Antibody Mutants Against Ribosomal Protein L29

The target is Gluconobacter 50S ribosomal protein L29, a component of the large ribosomal subunit. The site is a helical surface where arginines lie among exposed hydrophobic side chains. Every structure and binding outcome described here is computed, and none is measured.

Target sequence: MMSRELKELETARSEMREVRDFLKRADVKAALSGLNSDALFEVTFRASRSIVRINNVIERQQQLETA

Starting antibody Fv: VH: QVQLVQSGAEVKKPGASVKVSCKASGYTFDDYYIHWVRQAPGQGLEWVGWISLDFDETFYAQKFRGRVTMTRDTSISTAYMELSRLRSDDTAVYYCARASLTDYSSFLAYWGRGTLVTVSS VL: QAVLTQPPSVSGAPGQRVTISCTGSSSNIGKGYDVHWYQQLPGTAPKLLIYGNNERPSGVPDRFSGSKSGTSASLAITGLQAEDEADYYCQSSDRNPRHLVFGGGTQLTVL

Folding the sequences together gives this model.
Amino acid sequence: MMSRELKELETARSEMREVRDFLKRADVKAALSGLNSDALFEVTFRASRSIVRINNVIERQQQLETA
Amino acid sequence: QVQLVQSGAEVKKPGASVKVSCKASGYTFDDYYIHWVRQAPGQGLEWVGWISLDFDETFYAQKFRGRVTMTRDTSISTAYMELSRLRSDDTAVYYCARASLTDYSSFLAYWGRGTLVTVSS
Amino acid sequence: QAVLTQPPSVSGAPGQRVTISCTGSSSNIGKGYDVHWYQQLPGTAPKLLIYGNNERPSGVPDRFSGSKSGTSASLAITGLQAEDEADYYCQSSDRNPRHLVFGGGTQLTVL
């Protein structure tokens, strides 16, 4: 049974993955790259970092609940 | 439980190409970046480049642009690095590593065991 | 010529403290990018030792510590043990976050 906190984290991760899917669109990638040379990287780096941080917290919470 | 399993050693002639694989397990493959780092015998670590597994973006060190191609197959959780027009000074152990991120920078938390590529005349 | 400069070798006796420097410039460490450290035992892949200048991953003893100041960083090892005999590399980014750079490496000998 999943705790309330774990459910909230899973929801946040799901929402960030939806943002990632939006950024994968060819037209979005082209528009961001057209703004300046770093725009695509800046946005995708922040999306990736957020998912990684959420994954770390989910993993820690799961370890605590099974220990 | 995170594992990066690399393909076996390769022996190549100058002018040939090599494709090294890196199969990931124990984590959500698409959430992370894979970096490739090489180490010539008796020498230090040299960064080759990275691939974004979910955005299919690549970035290569200047030295390797035009000769290196990084790809992935998400259905089997595997990243690839192909180096073409091999020279004897490309002889090295090639590592894949899973990156984690801090403020605008990457660090390499998990490493494969390496793949020795020998280029000899 | 490594972008990040490390001494080629350092040595110490068991129980002593050693430090390994990592000297950069305004385009890398001086631009505010974090410094990370790796230990490479003979015949093995590098292992993450310190990330984010001073953070230890799980399983790394607290006798390993890192710091960063200005354009340089330092790895300190206290209570030196024979098993610490290895090569050590610093790593940061240079000019932008996409471009990783390693130091030239430092061979630590325990005497």

Numbering runs sequentially along each chain, with VH or VL marking the antibody's residues. Each mutant is made from and compared with the template, the best design so far, beginning with the starting Fv.

Q: What happens when VH Asp30→Asn and VH Tyr32→Trp are made together in CDR-H1?

A: The mutant ranks about the same, and the template stays. VH Asn30 keeps the backbone hydrogen bond to target Arg20. VH Trp32 lies against target Val52, as tyrosine does, and also reaches Asn55 and Glu59. Elsewhere, packing around target Phe45 shifts and VL Arg98 loses its salt bridge to target Asp38, so gains and losses may cancel.

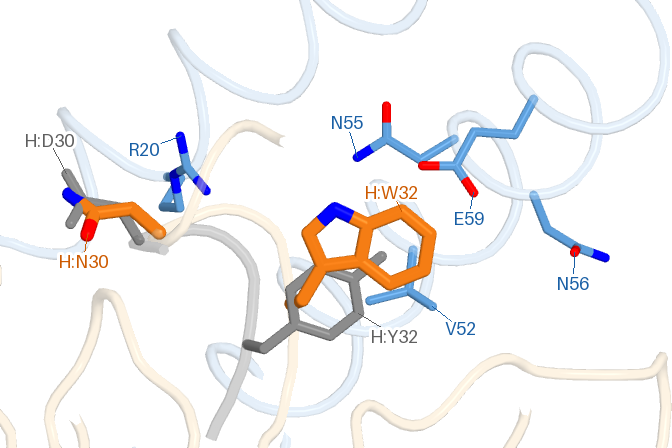
VH Asp30→Asn and Tyr32→Trp, with old side chains gray, new ones orange, and target Arg20, Val52, Asn55 and Glu59 blue. Here and below, any dashes link polar atoms that lie close in one sampled model; the text counts only contacts that most of the models share.

Q: How does VH Phe55→Val, in CDR-H2, fare?

A: It is a poorer predicted binder. The template's ring nestles among target Arg20, Leu23, Lys24 and Thr44, where even the charged residues offer nonpolar stems. The mutant cannot be placed reliably, but valine is probably too short to cover that patch.

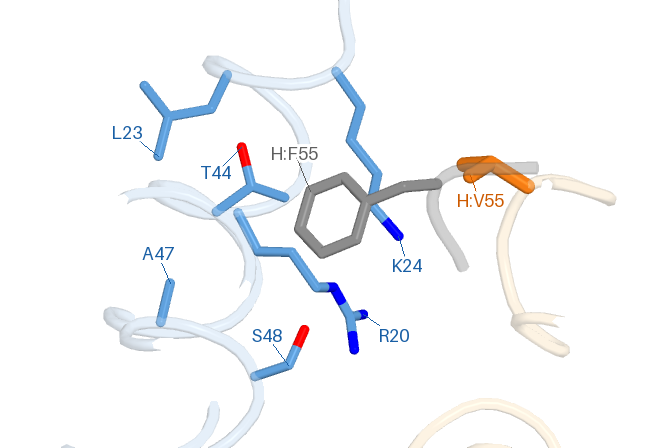
VH Phe55→Val beside target Arg20, Leu23, Lys24 and Thr44.

Q: What comes of pairing VH Asp54→Asn in CDR-H2 with VH Asp103→Pro in CDR-H3?

A: The pair ranks lower. In the template, VH Asp54 forms a salt bridge with target Arg20, and VH Asp103 with target Arg49. Both charges disappear, and proline also restricts the backbone. Either mutation could be responsible, and the new contacts are uncertain.

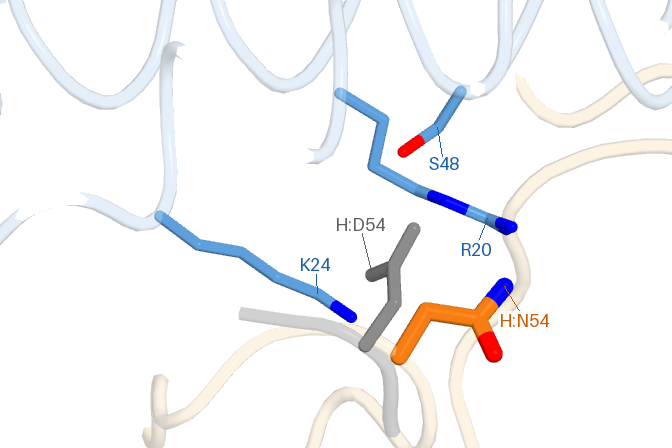
VH Asp54→Asn, overlaid on the template's pose, with target Arg20, Lys24 and Ser48.

Q: Where does a mutant with VH Leu101→Arg in CDR-H3 and VL Pro97→Leu in CDR-L3 rank?

A: It ranks lower than the template. VH Leu101 rests against target Phe45 and Arg49, while VL Pro97 only grazes target Phe41. A new arginine near target Arg49 may be repelled, though the mutant has no dependable pose and the mutations' effects cannot be separated.

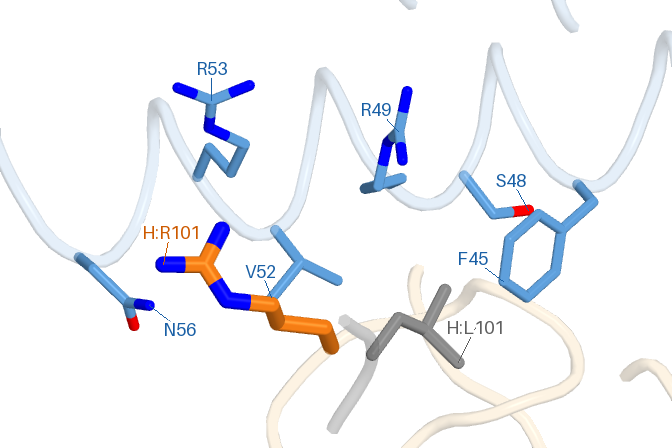
VH Leu101→Arg on the template's pose, near target Phe45, Arg49, Val52 and Arg53.

Q: What is the effect of VH Asp31→Phe in CDR-H1?

A: The result is a poorer predicted binder. The aspartate forms salt bridges with target Arg17 and Arg20, touches Ile51 and hydrogen-bonds to Asn55. Where phenylalanine settles is unclear, but its side chain can supply neither the charge nor the hydrogen bond, which likely explains the drop.

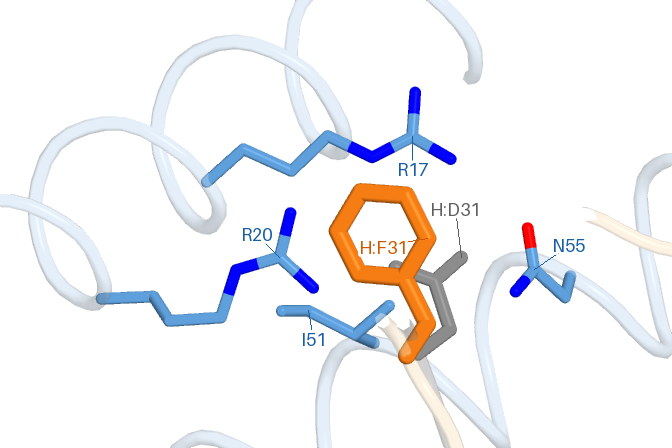
VH Asp31→Phe on the template's pose, among target Arg17, Arg20, Ile51 and Asn55.

Q: And VH Tyr32→Gly, one position along?

A: This mutant also ranks lower. Glycine removes the ring that covers target Val52 and makes the backbone more flexible. Both changes could matter, although there is no trustworthy model of the complex to confirm either.

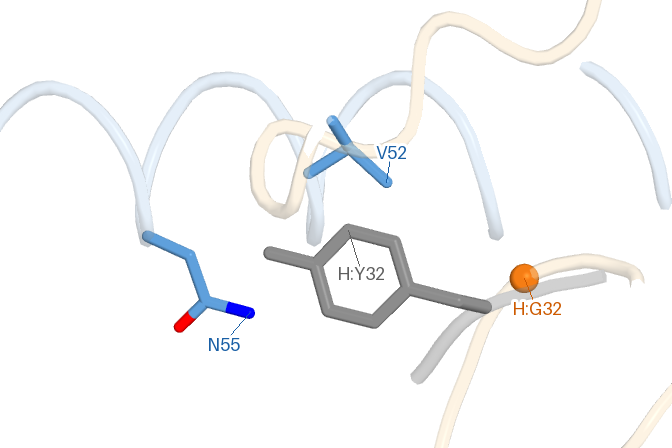
VH Tyr32→Gly, overlaid on the template's pose, with target Val52 and Asn55.

Q: How do VH Asp30→Lys in CDR-H1 and VH Asp54→Gln in CDR-H2 do together?

A: They make a poorer predicted binder. Both aspartates meet target Arg20, VH Asp30 through its backbone and VH Asp54 through a salt bridge. Removing two acids and adding a lysine plausibly suits this basic patch badly. The mutant's placement is unresolved, as is each mutation's share of the loss.

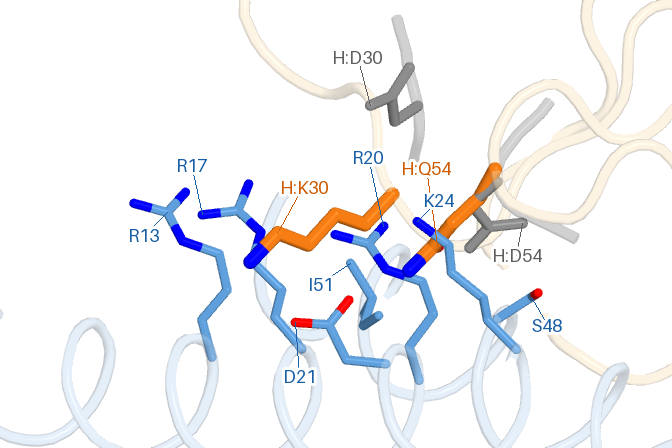
VH Asp30→Lys and Asp54→Gln on the template's pose, near target Arg17, Arg20 and Lys24.

Q: What does VH Phe55→Tyr do in CDR-H2?

A: The mutant ranks lower. Tyrosine adds only a hydroxyl to the ring lying against target Arg20, Leu23, Lys24 and Thr44, yet no convincing pose emerges. The hydroxyl may crowd the patch or be costly to bury. Together with the valine result, this suggests a preference for phenylalanine's size and nonpolar character.

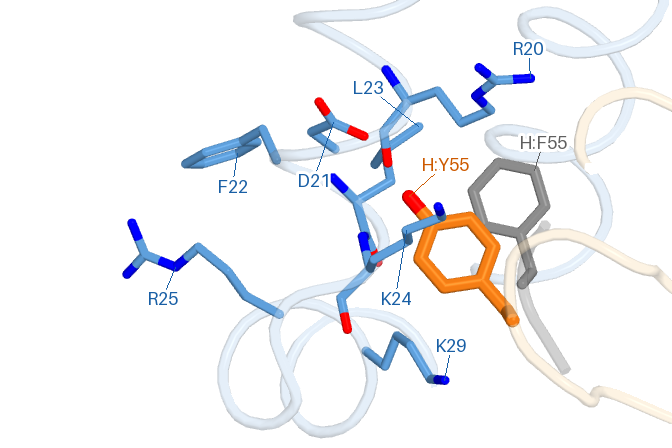
VH Phe55→Tyr on the template's pose, beside target Arg20, Leu23 and Lys24.

Q: How does VH Asp30→Thr, in CDR-H1, compare with the template?

A: The two rank about level, so the template is unchanged. Threonine preserves the backbone hydrogen bond to target Arg20, and nearby VH Tyr32 gains a hydrogen bond to target Asn55. A contact made through the backbone may explain why both threonine and asparagine are tolerated here.

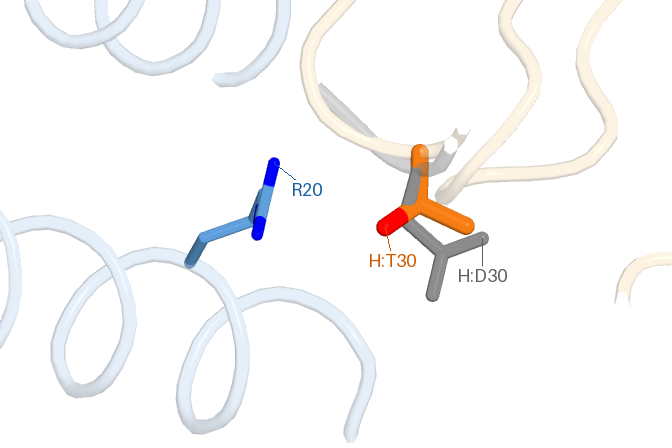
VH Asp30→Thr next to target Arg20.

Q: What follows from VH Tyr104→Val in CDR-H3?

A: A poorer predicted binder results. The tyrosine hydrogen-bonds to target Arg46, and valine has neither the reach nor a polar group to do so. That loss is a reasonable explanation, though the mutant's own contacts cannot be assigned.

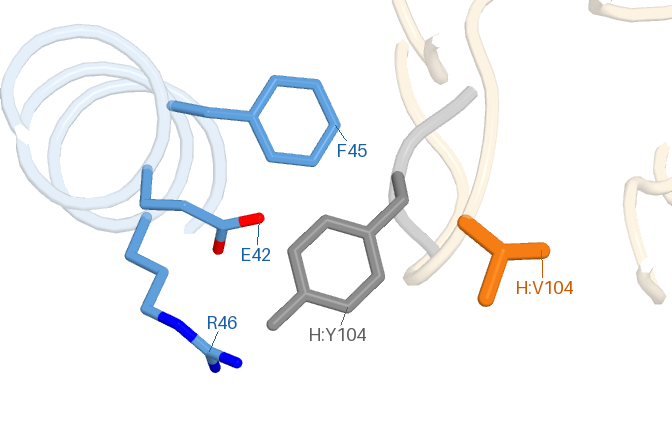
VH Tyr104→Val on the template's pose, with target Glu42, Phe45 and Arg46.

Q: What about VH Thr102→Phe in CDR-H3 combined with VL Pro97→Phe in CDR-L3?

A: The combination ranks lower. VH Thr102 only brushes target Arg49, as VL Pro97 does target Phe41, so lost contacts do not explain the result. One or both rings may be too bulky for their loops, but the modelled complex is too uncertain to tell.

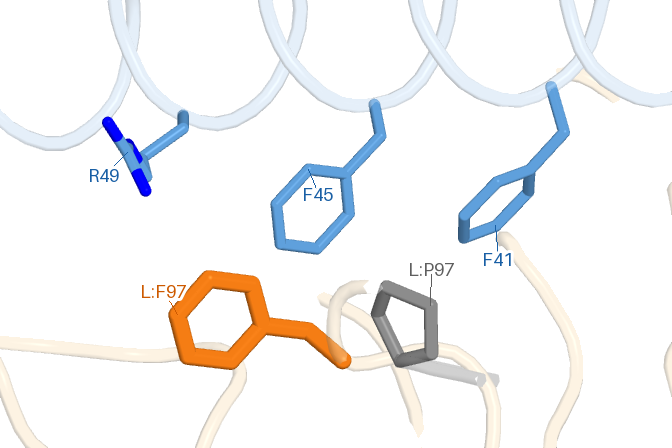
VL Pro97→Phe near target Phe41, Phe45 and Arg49.

Q: How does VH Tyr32→Leu, in CDR-H1, turn out?

A: With leucine, the design ranks lower. The template's tyrosine lies on target Val52, and leucine is hydrophobic enough to suit such a partner in principle. Its position cannot be pinned down, but with glycine also lower and the tryptophan-containing mutant level, a broad, flat ring seems to matter here.

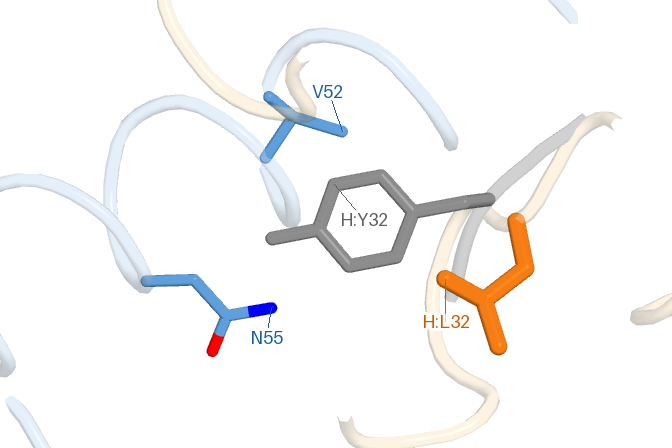
VH Tyr32→Leu on the template's pose, with target Val52 and Asn55.

Q: How does the design respond to VH Leu101→Ile in CDR-H3 plus VL Arg98→Glu in CDR-L3?

A: It becomes a poorer predicted binder. VL Arg98 pairs with target Asp38 and leans on Phe41, so glutamate could set like charges face to face. Isoleucine branches closer to the backbone and may disturb the fit VH Leu101 has against target Phe45 and Arg49. Neither effect is isolated, and the new pose is doubtful.

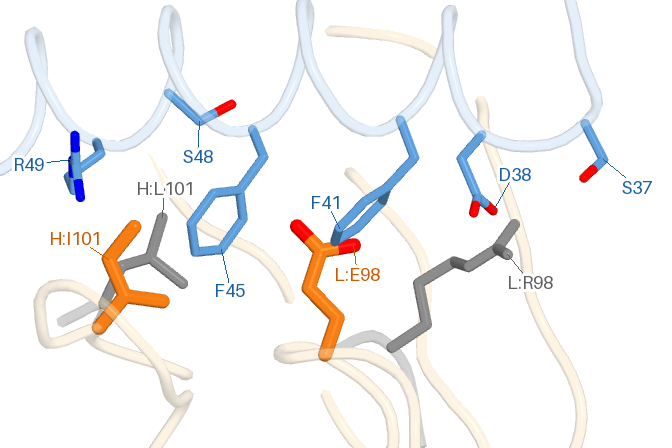
VH Leu101→Ile and VL Arg98→Glu on the template's pose, near target Asp38, Phe41, Phe45 and Arg49.

Q: What is the outcome of VH Tyr33→Asn in CDR-H1?

A: This one ranks lower. The tyrosine sits against target Ser48, on the same helix face as target Phe45 and Val52. The mutant's contacts are unknown, but a short, polar asparagine probably covers this partly hydrophobic stretch less well than a ring does.

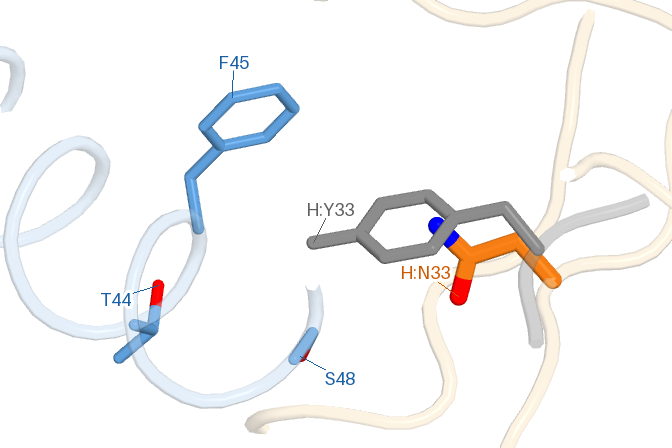
VH Tyr33→Asn beside target Thr44, Phe45 and Ser48.

Q: What happens with VL Pro97→Glu in CDR-L3?

A: The mutant is a better predicted binder and becomes the template. Where proline hardly reaches target Phe41, glutamate lies along target Phe45 and Arg49 and forms salt bridges with Arg46 and Arg49. Matching these positive charges is the likely source of the gain. Leucine and phenylalanine offer no such charge, although each is tested here only alongside another mutation.

The interface also adjusts elsewhere. VH Tyr32 now touches target Asn55, and VH Tyr33 rests on target Phe45 and hydrogen-bonds to its backbone. VH Leu101 loses contact with target Phe45, and VL Arg98 gives up its salt bridge to target Asp38.

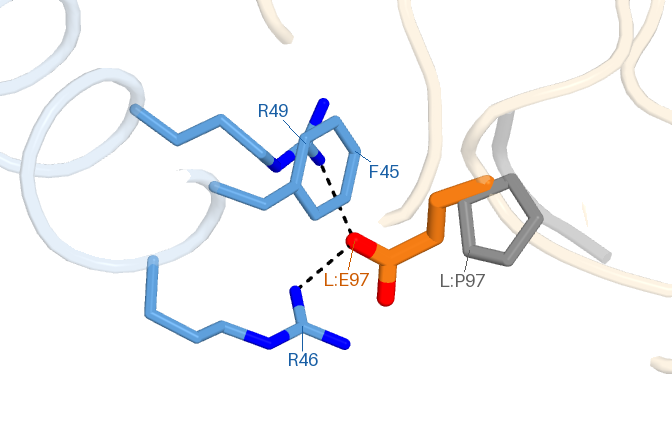
VL Pro97→Glu, with the earlier binder overlaid on the mutant's pose, near target Phe45, Arg46 and Arg49.

Q: How do VH Tyr32→Phe and VH Tyr33→Phe, both in CDR-H1, fare together?

A: The pair ranks higher and joins VL Glu97 in the template. Both rings keep their partners: target Val52 and Asn55 for VH Phe32, and target Phe45, Ser48, Arg49 and Val52 for VH Phe33. The hydrogen bond from VH Tyr33 to the backbone of target Phe45 is gone, while VH Arg98 gains a salt bridge to target Glu59. Rings without hydroxyls may be easier to bury against this helix, and the new salt bridge may help, but neither mutation can be credited alone.

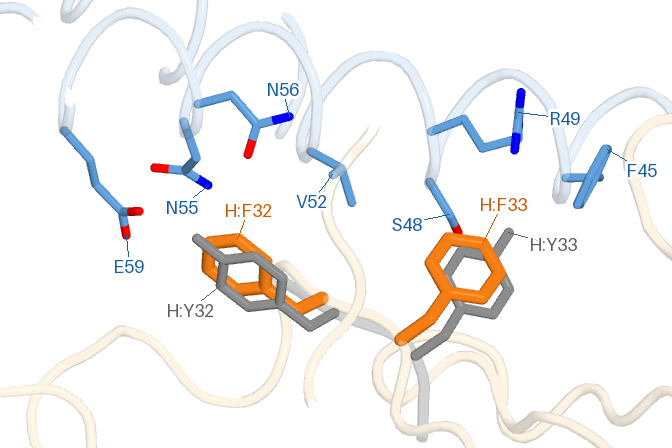
VH Tyr32→Phe and Tyr33→Phe along target Phe45, Ser48, Arg49, Val52 and Asn55.

Q: Where does VH Phe33→Asn, in CDR-H1, rank?

A: It ranks far lower, and the template keeps phenylalanine. That ring spans target Phe45, Ser48, Arg49 and Val52, about two turns of helix. No reliable pose is found for the mutant, but asparagine is presumably too small and polar to take over this packing. It loses to both tyrosine and phenylalanine, which points to the ring as the important feature.

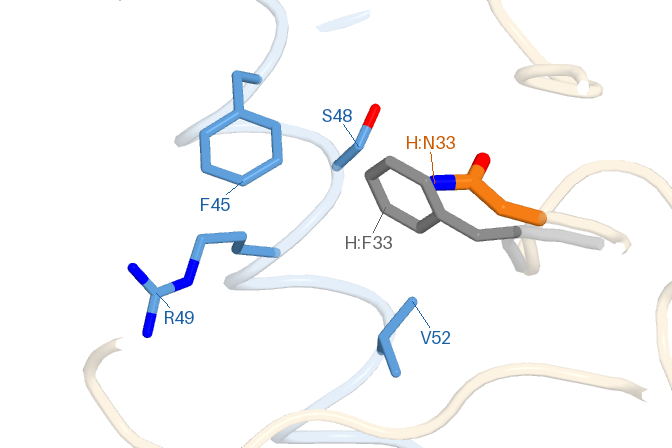
VH Phe33→Asn among target Phe45, Ser48, Arg49 and Val52.

Q: What does VH Ala99→Leu do in CDR-H3?

A: It gives a better predicted binder, and the mutation is kept. Alanine's methyl group only skims target Val52, whereas the longer leucine packs against it. Leucine probably fills spare room beside a hydrophobic residue that VH Phe32 and Phe33 already partly cover.

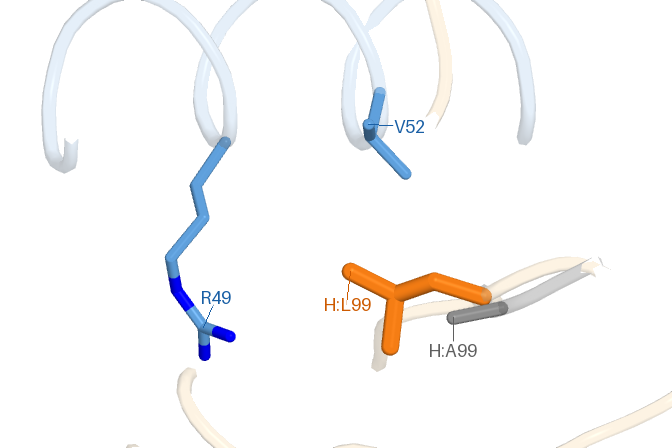
VH Ala99→Leu next to target Arg49 and Val52.

The best design overall carries VH Tyr32→Phe, VH Tyr33→Phe, VH Ala99→Leu and VL Pro97→Glu. It ranks far higher than the starting Fv, and its interface is predicted with confidence.

Final antibody Fv: VH: QVQLVQSGAEVKKPGASVKVSCKASGYTFDDFFIHWVRQAPGQGLEWVGWISLDFDETFYAQKFRGRVTMTRDTSISTAYMELSRLRSDDTAVYYCARLSLTDYSSFLAYWGRGTLVTVSS VL: QAVLTQPPSVSGAPGQRVTISCTGSSSNIGKGYDVHWYQQLPGTAPKLLIYGNNERPSGVPDRFSGSKSGTSASLAITGLQAEDEADYYCQSSDRNERHLVFGGGTQLTVL

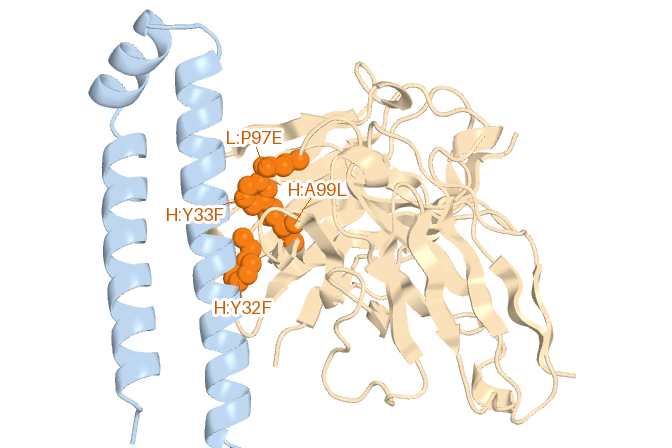
The whole final complex, with the target pale blue, the antibody pale orange, and side chains that differ from the start as orange spheres.

Against this target, the predictions favor nonpolar cover for the helix face running through Phe41, Phe45 and Val52. VH Phe33 lies at its center, with VH Trp50 over target Phe41 and Phe45, and VH Phe32, Leu99 and Leu101 gathered around target Val52. Aromatic rings are preferred at VH positions 32 and 33, and leucine over alanine at VH position 99. On the neighboring patch around target Leu23, VH Phe55 outranks both valine and tyrosine.

Around that core, the predictions favor complementary charges. In the final model, VH Asp31 pairs with target Arg17 and Arg20, VH Asp54 with target Arg20, and VL Glu97 with target Arg46. Arginines meet the target's acids, VH Arg98 at target Glu59 and VL Arg98 at target Glu42. VH position 30, which makes its contact through the backbone, tolerates a small neutral polar residue. The changes to avoid are replacing the rings at VH positions 32, 33, 55 and 104 with smaller, nonaromatic side chains and removing the acid at VH position 31. Paired mutations also suggest, less firmly, keeping VH Asp54 and not placing new positive charges beside the target's arginines.